The binder covers a mostly helical surface of a YpoC-like domain-containing protein from Litchfieldia salsa, where hydrophobic side chains lie among acidic residues and many lysines.

The target's sequence is: MLEQETKFKIPSDFFHPLFFSCDANHLLKIEPDIKETLKSSPFIFDIAFISSHTDVLKPWEEQSTFFPLLMELWNDEKKELNALFKIRDRKKVKARMIKALGYYVQFLNWSNGQAVRELKNWQTSISNLNNKPINAVERLEFIIVKPDQYHSFIQLSQLFEESVKQYYKKLALRKK

The binder is a nanobody that starts as: EVQLVESGGGLVQAGGSLRLSCVASGIDLSKSWVAWYRQPPGNERDWVATIGSKLTFYADSVKGRFTVSRDNAKNTLYLQMNSLEPEDTATYYCWDPRADIWGQGTLVTVSS

The predicted pose of the binder on its target:
């Protein structure tokens, strides 16, 4: 049973060098504002679901509410990243790219009607998704290995746009 | 009650232009993500474009030819269609996925 201000520890299946280092203390919490929660607590809805919390929103079941928020957050990061690349601030670029990559991984899984179940074996998890950009695993691998490179930012931008197009095309097939 | 009403369809020759309108009531389009869809005769509904507050997305088949815009004062979306081809013949709909409300549609026929 969740209370407001509930804090979540990171399950071991979510440990990943970019997102949740296993040797650092990560603590996530749900904020009253959904957009701020998505911004400050990556994967919190997925982690809550995997941890069997029954009163937590399931974004993969409320895509029309959550996807505009993720796309706005991505747009904000895209603007920041464009500016940071011009001044070549690689440390801030990396931090922002990790944040943006988290938005994309959530978007991709949620658009397939499922939670992000783990980050440890993300390659297999992404490979098994029915709706994804062509070569998604290889393209994401490049970004994860070199998150501070401009080509990684371009690739992430392309992945986002491709997945957004796939989402709206999928919606066209829904009956009235 | 939320309503979306499309208008501006008609018959146009290939290469021509047409501007569709989607007038909303009961929702504020300036805060909505609204999509244009089309259904060619005898075929599945197909996505055309989506506009949010700061972002616009287009299907590859219309990119460069179609433009979505919004007039917030009139609570109206527009779809400017240029360089029309016979394969653009369809009933065009605007749709708000969050409200799950479809308009009645407006027929566009492109003749060769």
């Amino acid at each position: 049973m969740l209370e407001q201000e509930t804090k979540f520890k990171i399950p071991s299946d979510f440990f990943h060098p970019l997102f949740f280092s296993c040797d650092a203390n990560h603590l996530l919490k749900i904020e009253p504002d959904i957009k701020e929660t998505l911004k400050s607590s990556p994967f919190i809805f997925d982690i809550a679901f995997i941890s069997s919390h029954t009163d937590v929103l399931k974004p993969w079941e409320e895509q029309s509410t959550f996807f505009p928020l993720l796309m706005e957050l991505w747009n904000d990061e895209k603007k920041e990243l464009n500016a940071l690349f011009k001044i070549r601030d690689r440390k801030k670029v990396k931090a922002r790219m990790i944040k943006a990559l988290g938005y994309y991984v959530q978007f991709l899984n949620w658009s397939n009607g499922q939670a992000v179940r783990e980050l440890k074996n993300w390659q297999t998890s992404i490979s098994n998704l029915n709706n994804k950009p062509i070569n998604a695993v290889e393209r994401l691998e490049f970004i994860i290995v070199k998150p501070d490179q401009y080509h990684s930012f371009i690739q992430l931008s392309q992945l986002f746009e491709e997945s957004v197009k796939q989402y709206y095309k999928k919606l066209a097939l829904r009956k009235k | 009650e939320v309503q979306l009403v499309e208008s501006g369809g008609g018959l146009v020759q290939a290469g021509g232009s047409l501007r569709l309108s989607c007038v909303a009531s009961g929702i504020d389009l300036s805060k909505s993500w609204v999509a244009w869809y089309r259904q060619p005769p005898g075929n599945e509904r197909d996505w055309v474009a989506t506009i949010g507050s700061k972002l616009t997305f287009y299907a590859d088949s219309v990119k460069g030819r179609f433009t979505v815009s919004r007039d917030n004062a009139k609570n109206t979306l527009y779809l400017q269609m240029n360089s029309l081809e016979p394969e653009d013949t369809a009933t065009y709909y605007c749709w708000d996925p969050r409200a799950d409300i479809w308009g009645q549609g407006t027929l566009v026929t492109v003749s060769s």

Numbering runs sequentially along each chain, without an antibody scheme. All structures and binding changes here are computed, not measured.

At the start, the binder's W33 in CDR1 rests on target P68 and M71, while framework residues Y37 and W47 cover the target helix around Y168. Each candidate is made from the best design so far, the template, and compared with it.

What happens with T to A at position 50, L to I at 55, Y to I at 58 and R to Q at 98? Computed binding goes down. In CDR2, A50 still meets target Y168, but I55 keeps only target N75 and loses M71. In CDR3, Q98 merely grazes target S64, where arginine rested. Thinner packing may be responsible, though no substitution is tested alone.

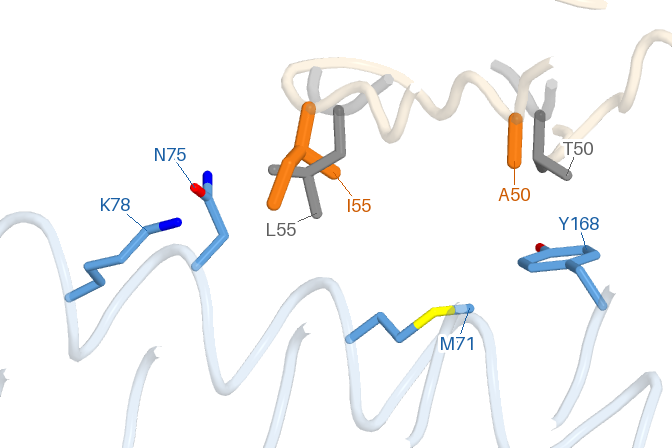
L to I at 55 and T to A at 50, with old side chains gray, new ones orange, and target M71, N75, K78 and Y168 blue. These views use one predicted model apiece and draw its polar contacts as dashes; the discussion ignores those that don't recur across predictions.

How about S to D at position 30, F to A at 57 and P to R at 97? The predicted loss is large, and no reliable complex emerges. In the template, F57 covers target M71 and V164 and P97 meets target L171, so the candidate plausibly gives up useful hydrophobic contact.

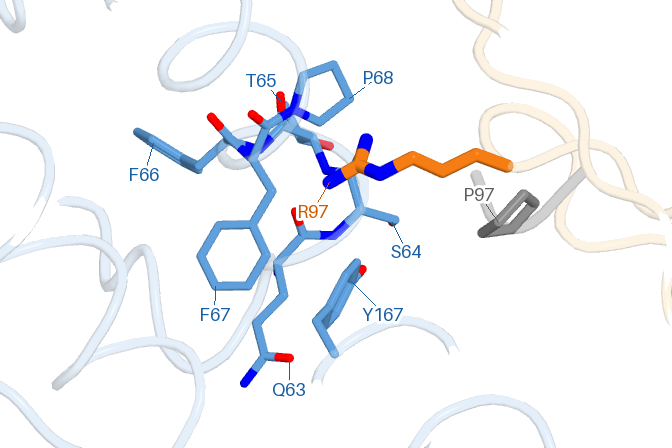
P to R at 97, overlaid on the template's pose, near target S64, P68 and Y167.

What does A to R at position 99 do alone? It is expected to hurt badly, leaving the binder's placement uncertain. This CDR3 alanine has no steady target contact, so the contacts do not explain the result.

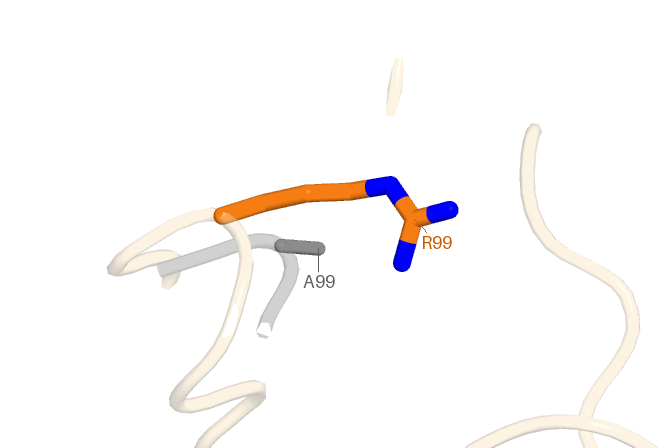
A to R at 99, with no target residue near enough to draw.

Where do S to A at position 53, L to S at 55, F to Y at 57 and R to W at 98 lead? Computed binding falls sharply, with no dependable pose. Serine may poorly replace leucine against target M71 and N75, or tryptophan may crowd target S64, but the effects cannot be separated.

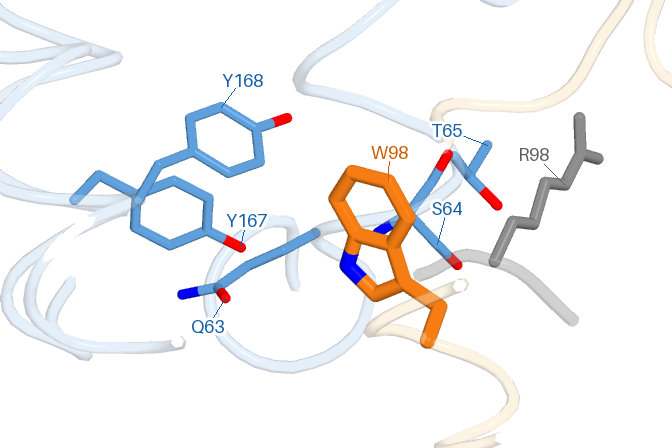
R to W at 98, near target Q63, S64 and T65.

What follows from S to Q at position 53, F to Y at 57 and Y to N at 58? This CDR2 set brings a predicted loss. Y57 still lies against target M71 and V164, and the other two positions remain marginal, so the contacts offer no clear cause.

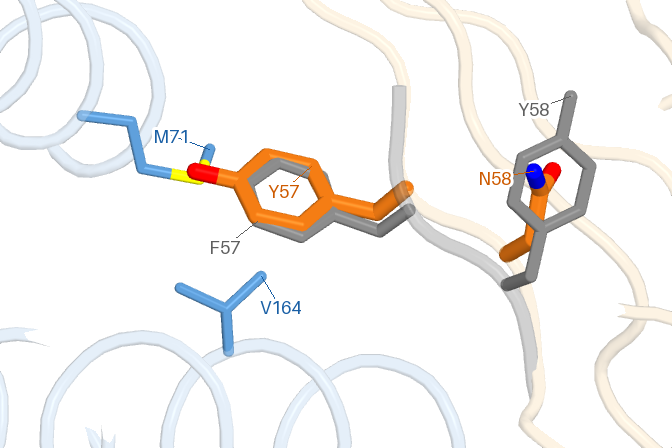
F to Y at 57 and Y to N at 58, with target M71 and V164.

How does L to E at position 55 fare? It is expected to help, and the candidate becomes the template. Leucine touched target M71 and N75; glutamate keeps N75 and forms a salt bridge with target K78. That charge pairing may outweigh losses elsewhere, including the bridge from binder D60 to target K165.

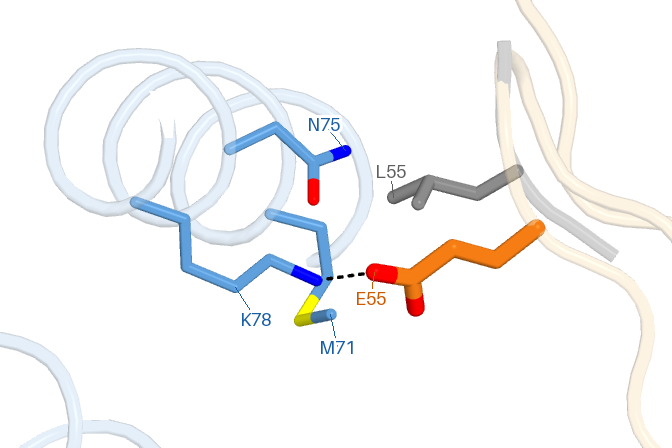
L to E at 55, beside target M71, N75 and K78.

What about W to D at position 95, in CDR3? Computed binding drops steeply. In this template the tryptophan lies against target R174 and K176, whereas aspartate pairs with target K175. Binder R45 also loses hydrogen bonds to the target backbone, and the new salt bridge apparently cannot compensate.

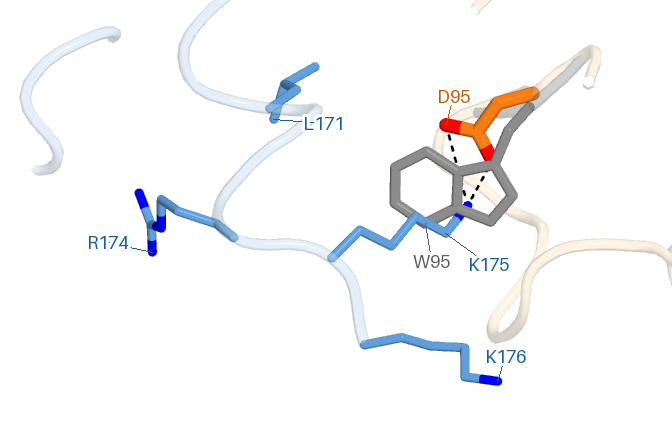
W to D at 95, with target L171, R174, K175 and K176.

What comes of A to Y at position 35, P to N at 97 and D to L at 100? A large predicted loss follows, with no trustworthy placement. The template's small A35 sits against target Y168, where tyrosine may not fit, and polar asparagine may suit target L171 less than proline does.

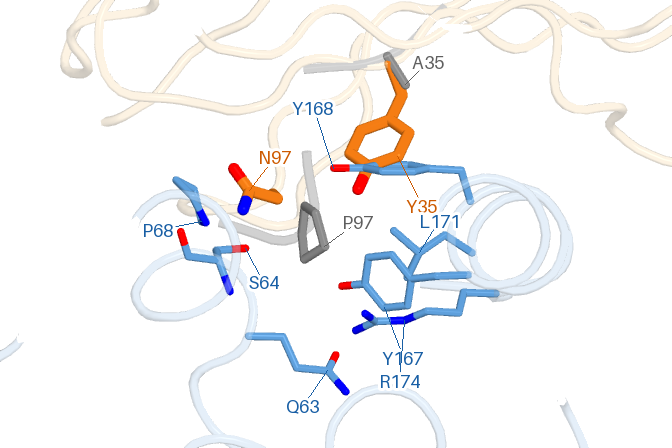
P to N at 97 and A to Y at 35, overlaid on the template's pose, near target S64, Y168 and L171.

Does F to Y at position 57 matter on its own? It gives a predicted gain and is carried forward. Either ring rests on target E161 and V164, but binder W33 now hydrogen-bonds to target E72, suggesting an indirect benefit. The earlier candidates with this tyrosine carried other substitutions and lacked E55, either of which could explain their different outcomes.

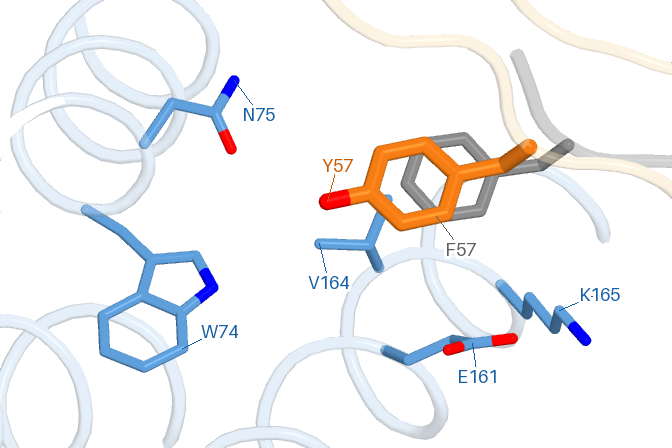
F to Y at 57, near target E161, V164 and K165.

And P to R at position 97 by itself? This is expected to hurt greatly, and the binder finds no convincing position. Proline sits against target S64 and L171 and restricts the backbone of CDR3, two roles that a long, flexible arginine probably cannot fill.

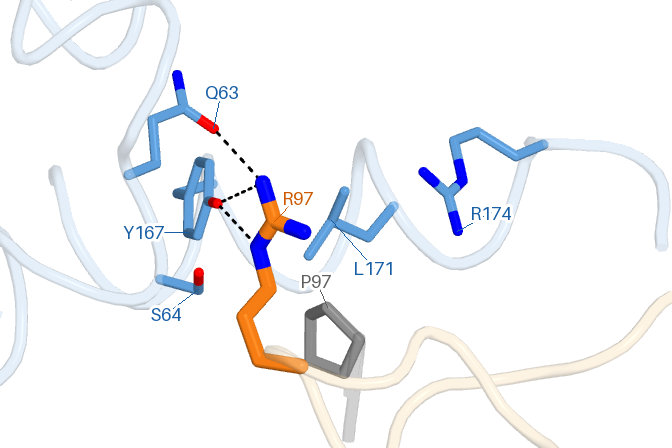
P to R at 97, with target S64, L171 and R174.

What is the effect of W to H at position 33, A to P at 35, S to N at 53 and Y to W at 57? Computed binding goes far down. H33 keeps the hydrogen bond to target E72 and P35 still meets target Y168, while W57 trades target E161 for M71. Binder E44 and R45 lose contacts near the target's end, perhaps because proline disturbs the supporting strand, though the cause is not isolated.

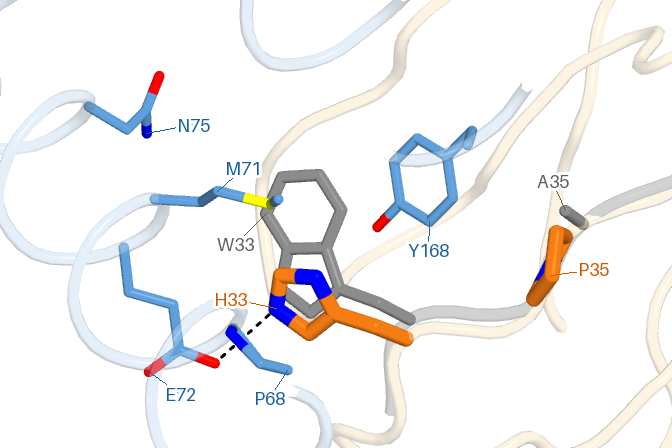
W to H at 33 and A to P at 35, near target P68, M71, E72 and Y168.

How do W to F at position 33, K to T at 54, Y to L at 57 and Y to L at 58 work together? They produce a large predicted loss and an uncertain complex. Phenylalanine cannot make tryptophan's hydrogen bond to target E72, and L57 offers less surface to target E161 and V164; either may contribute.

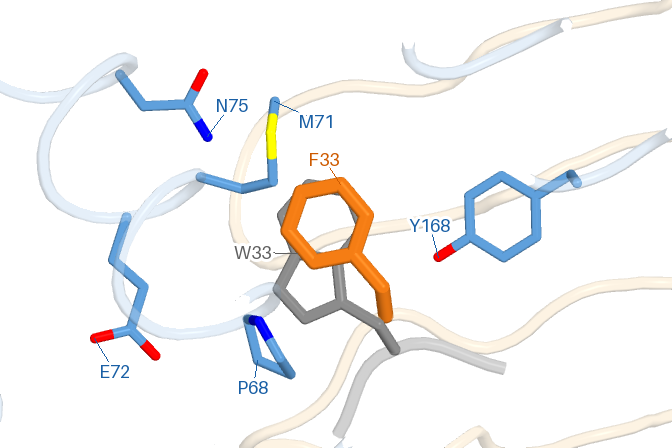
W to F at 33, beside target P68, M71 and E72.

What if the substitution is P to G at position 97? Computed binding falls a long way. Glycine loses target L171 and only brushes target S64. Since both tiny glycine and large arginine fare poorly, proline's particular shape and stiffness seem to matter.

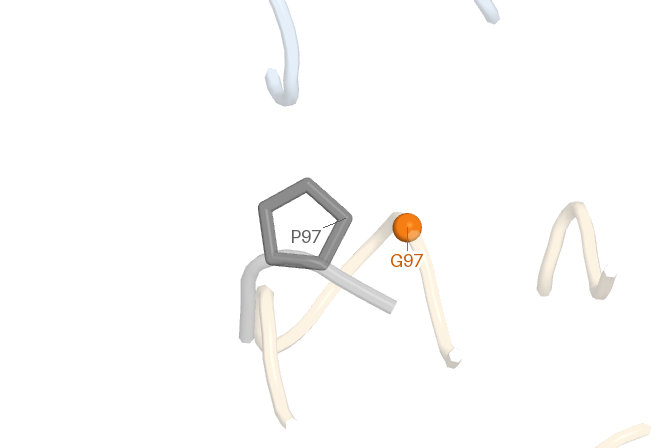
P to G at 97, with the old binder overlaid on the new pose and no target residue near enough to draw.

What results from K to D at position 54, W to D at 95, R to K at 98 and D to A at 100? The set is expected to help, and all four enter the template. Binder K54 stood near the like charge of target K79, and D54 now forms a salt bridge with it. D95 bridges to target K176, where tryptophan rested, while K98 and A100 make little or no contact. Because D95 alone was a large predicted loss in an earlier template, its value seems to depend on its surroundings, or the other substitutions offset its cost.

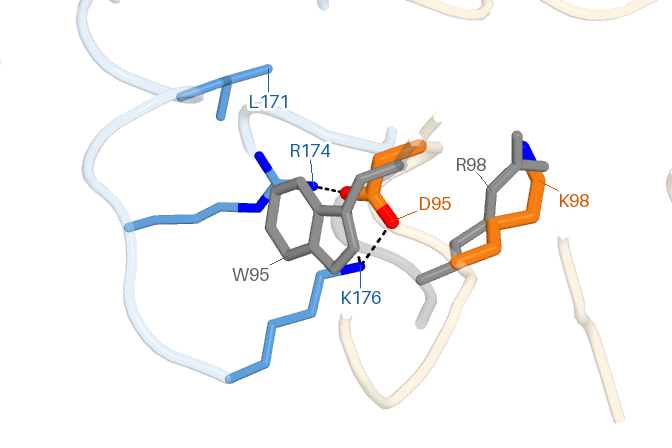
W to D at 95 and R to K at 98, with target L171, R174 and K176.

Does E to D at position 55 make a difference? Computed binding is about level, so the template keeps E55. The shorter acid no longer lies against target N75 but still pairs with target K78, suggesting that charge matters more than reach here.

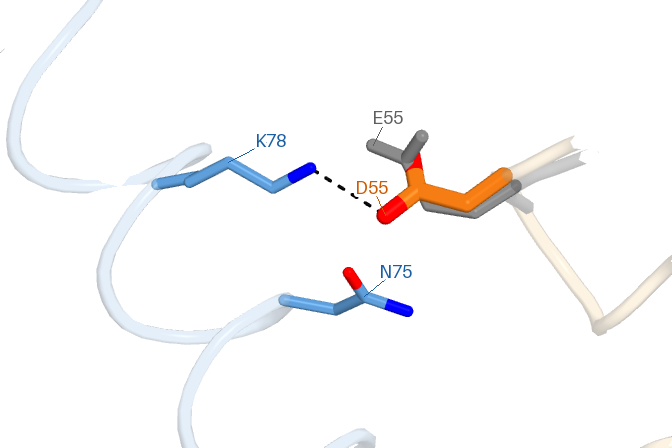
E to D at 55, beside target N75 and K78.

How about K to H at position 31, D to W at 54, E to L at 55 and P to Y at 97? The predicted loss is large. The salt bridges to target K78 and K79 disappear, although L55 regains target M71 and Y97 reaches target L171 and R174. The added packing apparently cannot replace the acids and the proline.

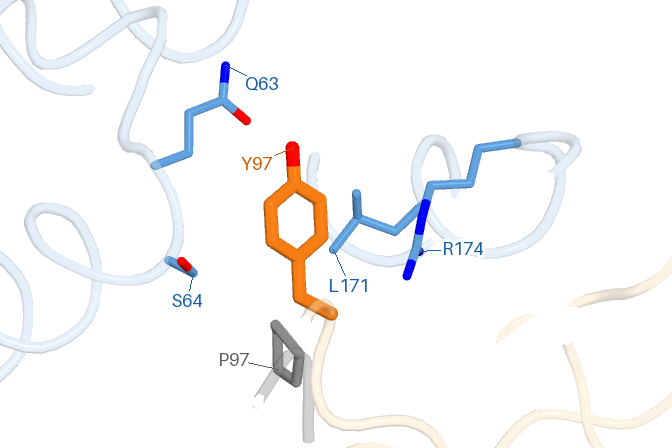
P to Y at 97, near target S64, L171 and R174.

What does D to H at position 95 do? It is expected to hurt considerably. Histidine gives up the salt bridge to target K176 and finds no steady contact, seemingly offering neither aspartate's charge nor tryptophan's broad surface.

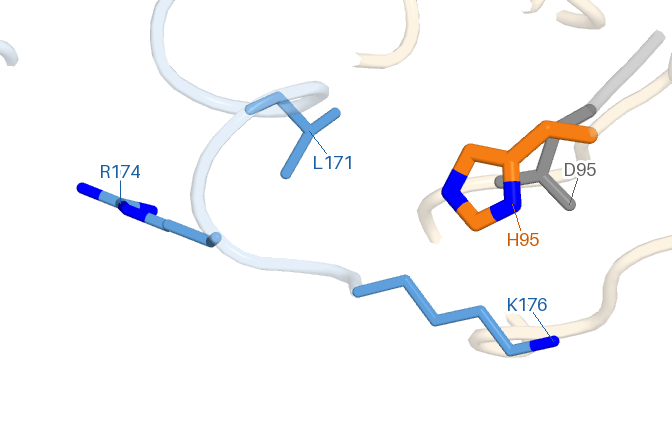
D to H at 95, with target L171, R174 and K176.

Where do V to M at position 34, S to R at 53 and A to E at 99 lead? Computed binding goes up, and all three are kept. Where serine had no steady contact, R53 forms a salt bridge with target D76 and hydrogen-bonds to the backbone of target E72, despite the nearby positive charge of target K35. Binder W33 regains its bond to target E72, though E55 loses its bridge to target K78. M34 and E99 make no lasting target contact, so R53 is the likeliest contributor, but it is not tested alone.

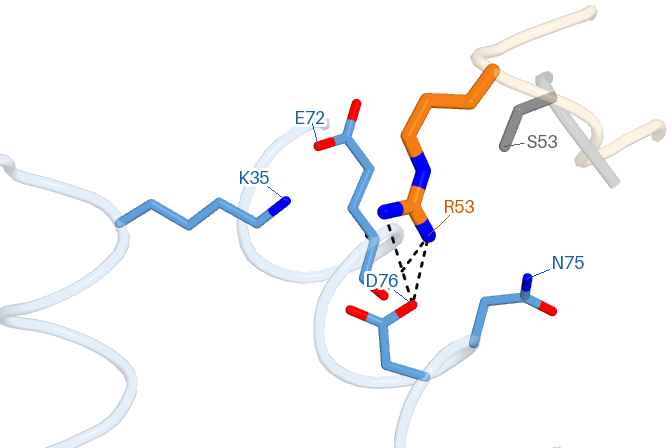
S to R at 53, among target K35, E72, N75 and D76.

That candidate is the best overall, with a large predicted gain over the start: EVQLVESGGGLVQAGGSLRLSCVASGIDLSKSWMAWYRQPPGNERDWVATIGRDETYYADSVKGRFTVSRDNAKNTLYLQMNSLEPEDTATYYCDDPKEAIWGQGTLVTVSS

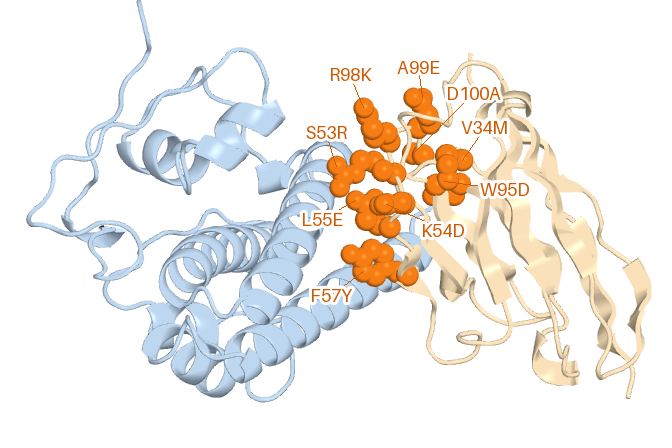
The final complex, with the target pale blue, the binder pale orange and side chains that differ from the start as orange spheres.

Against this target, the predictions favor an aromatic centre bordered by matched charges. Binder W33 covers target P68 and M71 and bonds to E72, binder Y37 and W47 enclose target Y168 alongside the small A35 and T50, and binder Y57 rests on target E161 and V164.

Around that centre, they favor arginine at binder position 53 facing target D76, aspartate at 54 facing target K79, and either acid at 55 near target N75 and K78. Aspartate at 95 pairs with the target's basic tail, at R174 in the final design, but is favored only in combination with other substitutions.

Above all, the predictions favor keeping proline at binder position 97, beside target L171. They also argue against histidine at 95, arginine at 99 and, less certainly, replacing the binder's W33 or A35.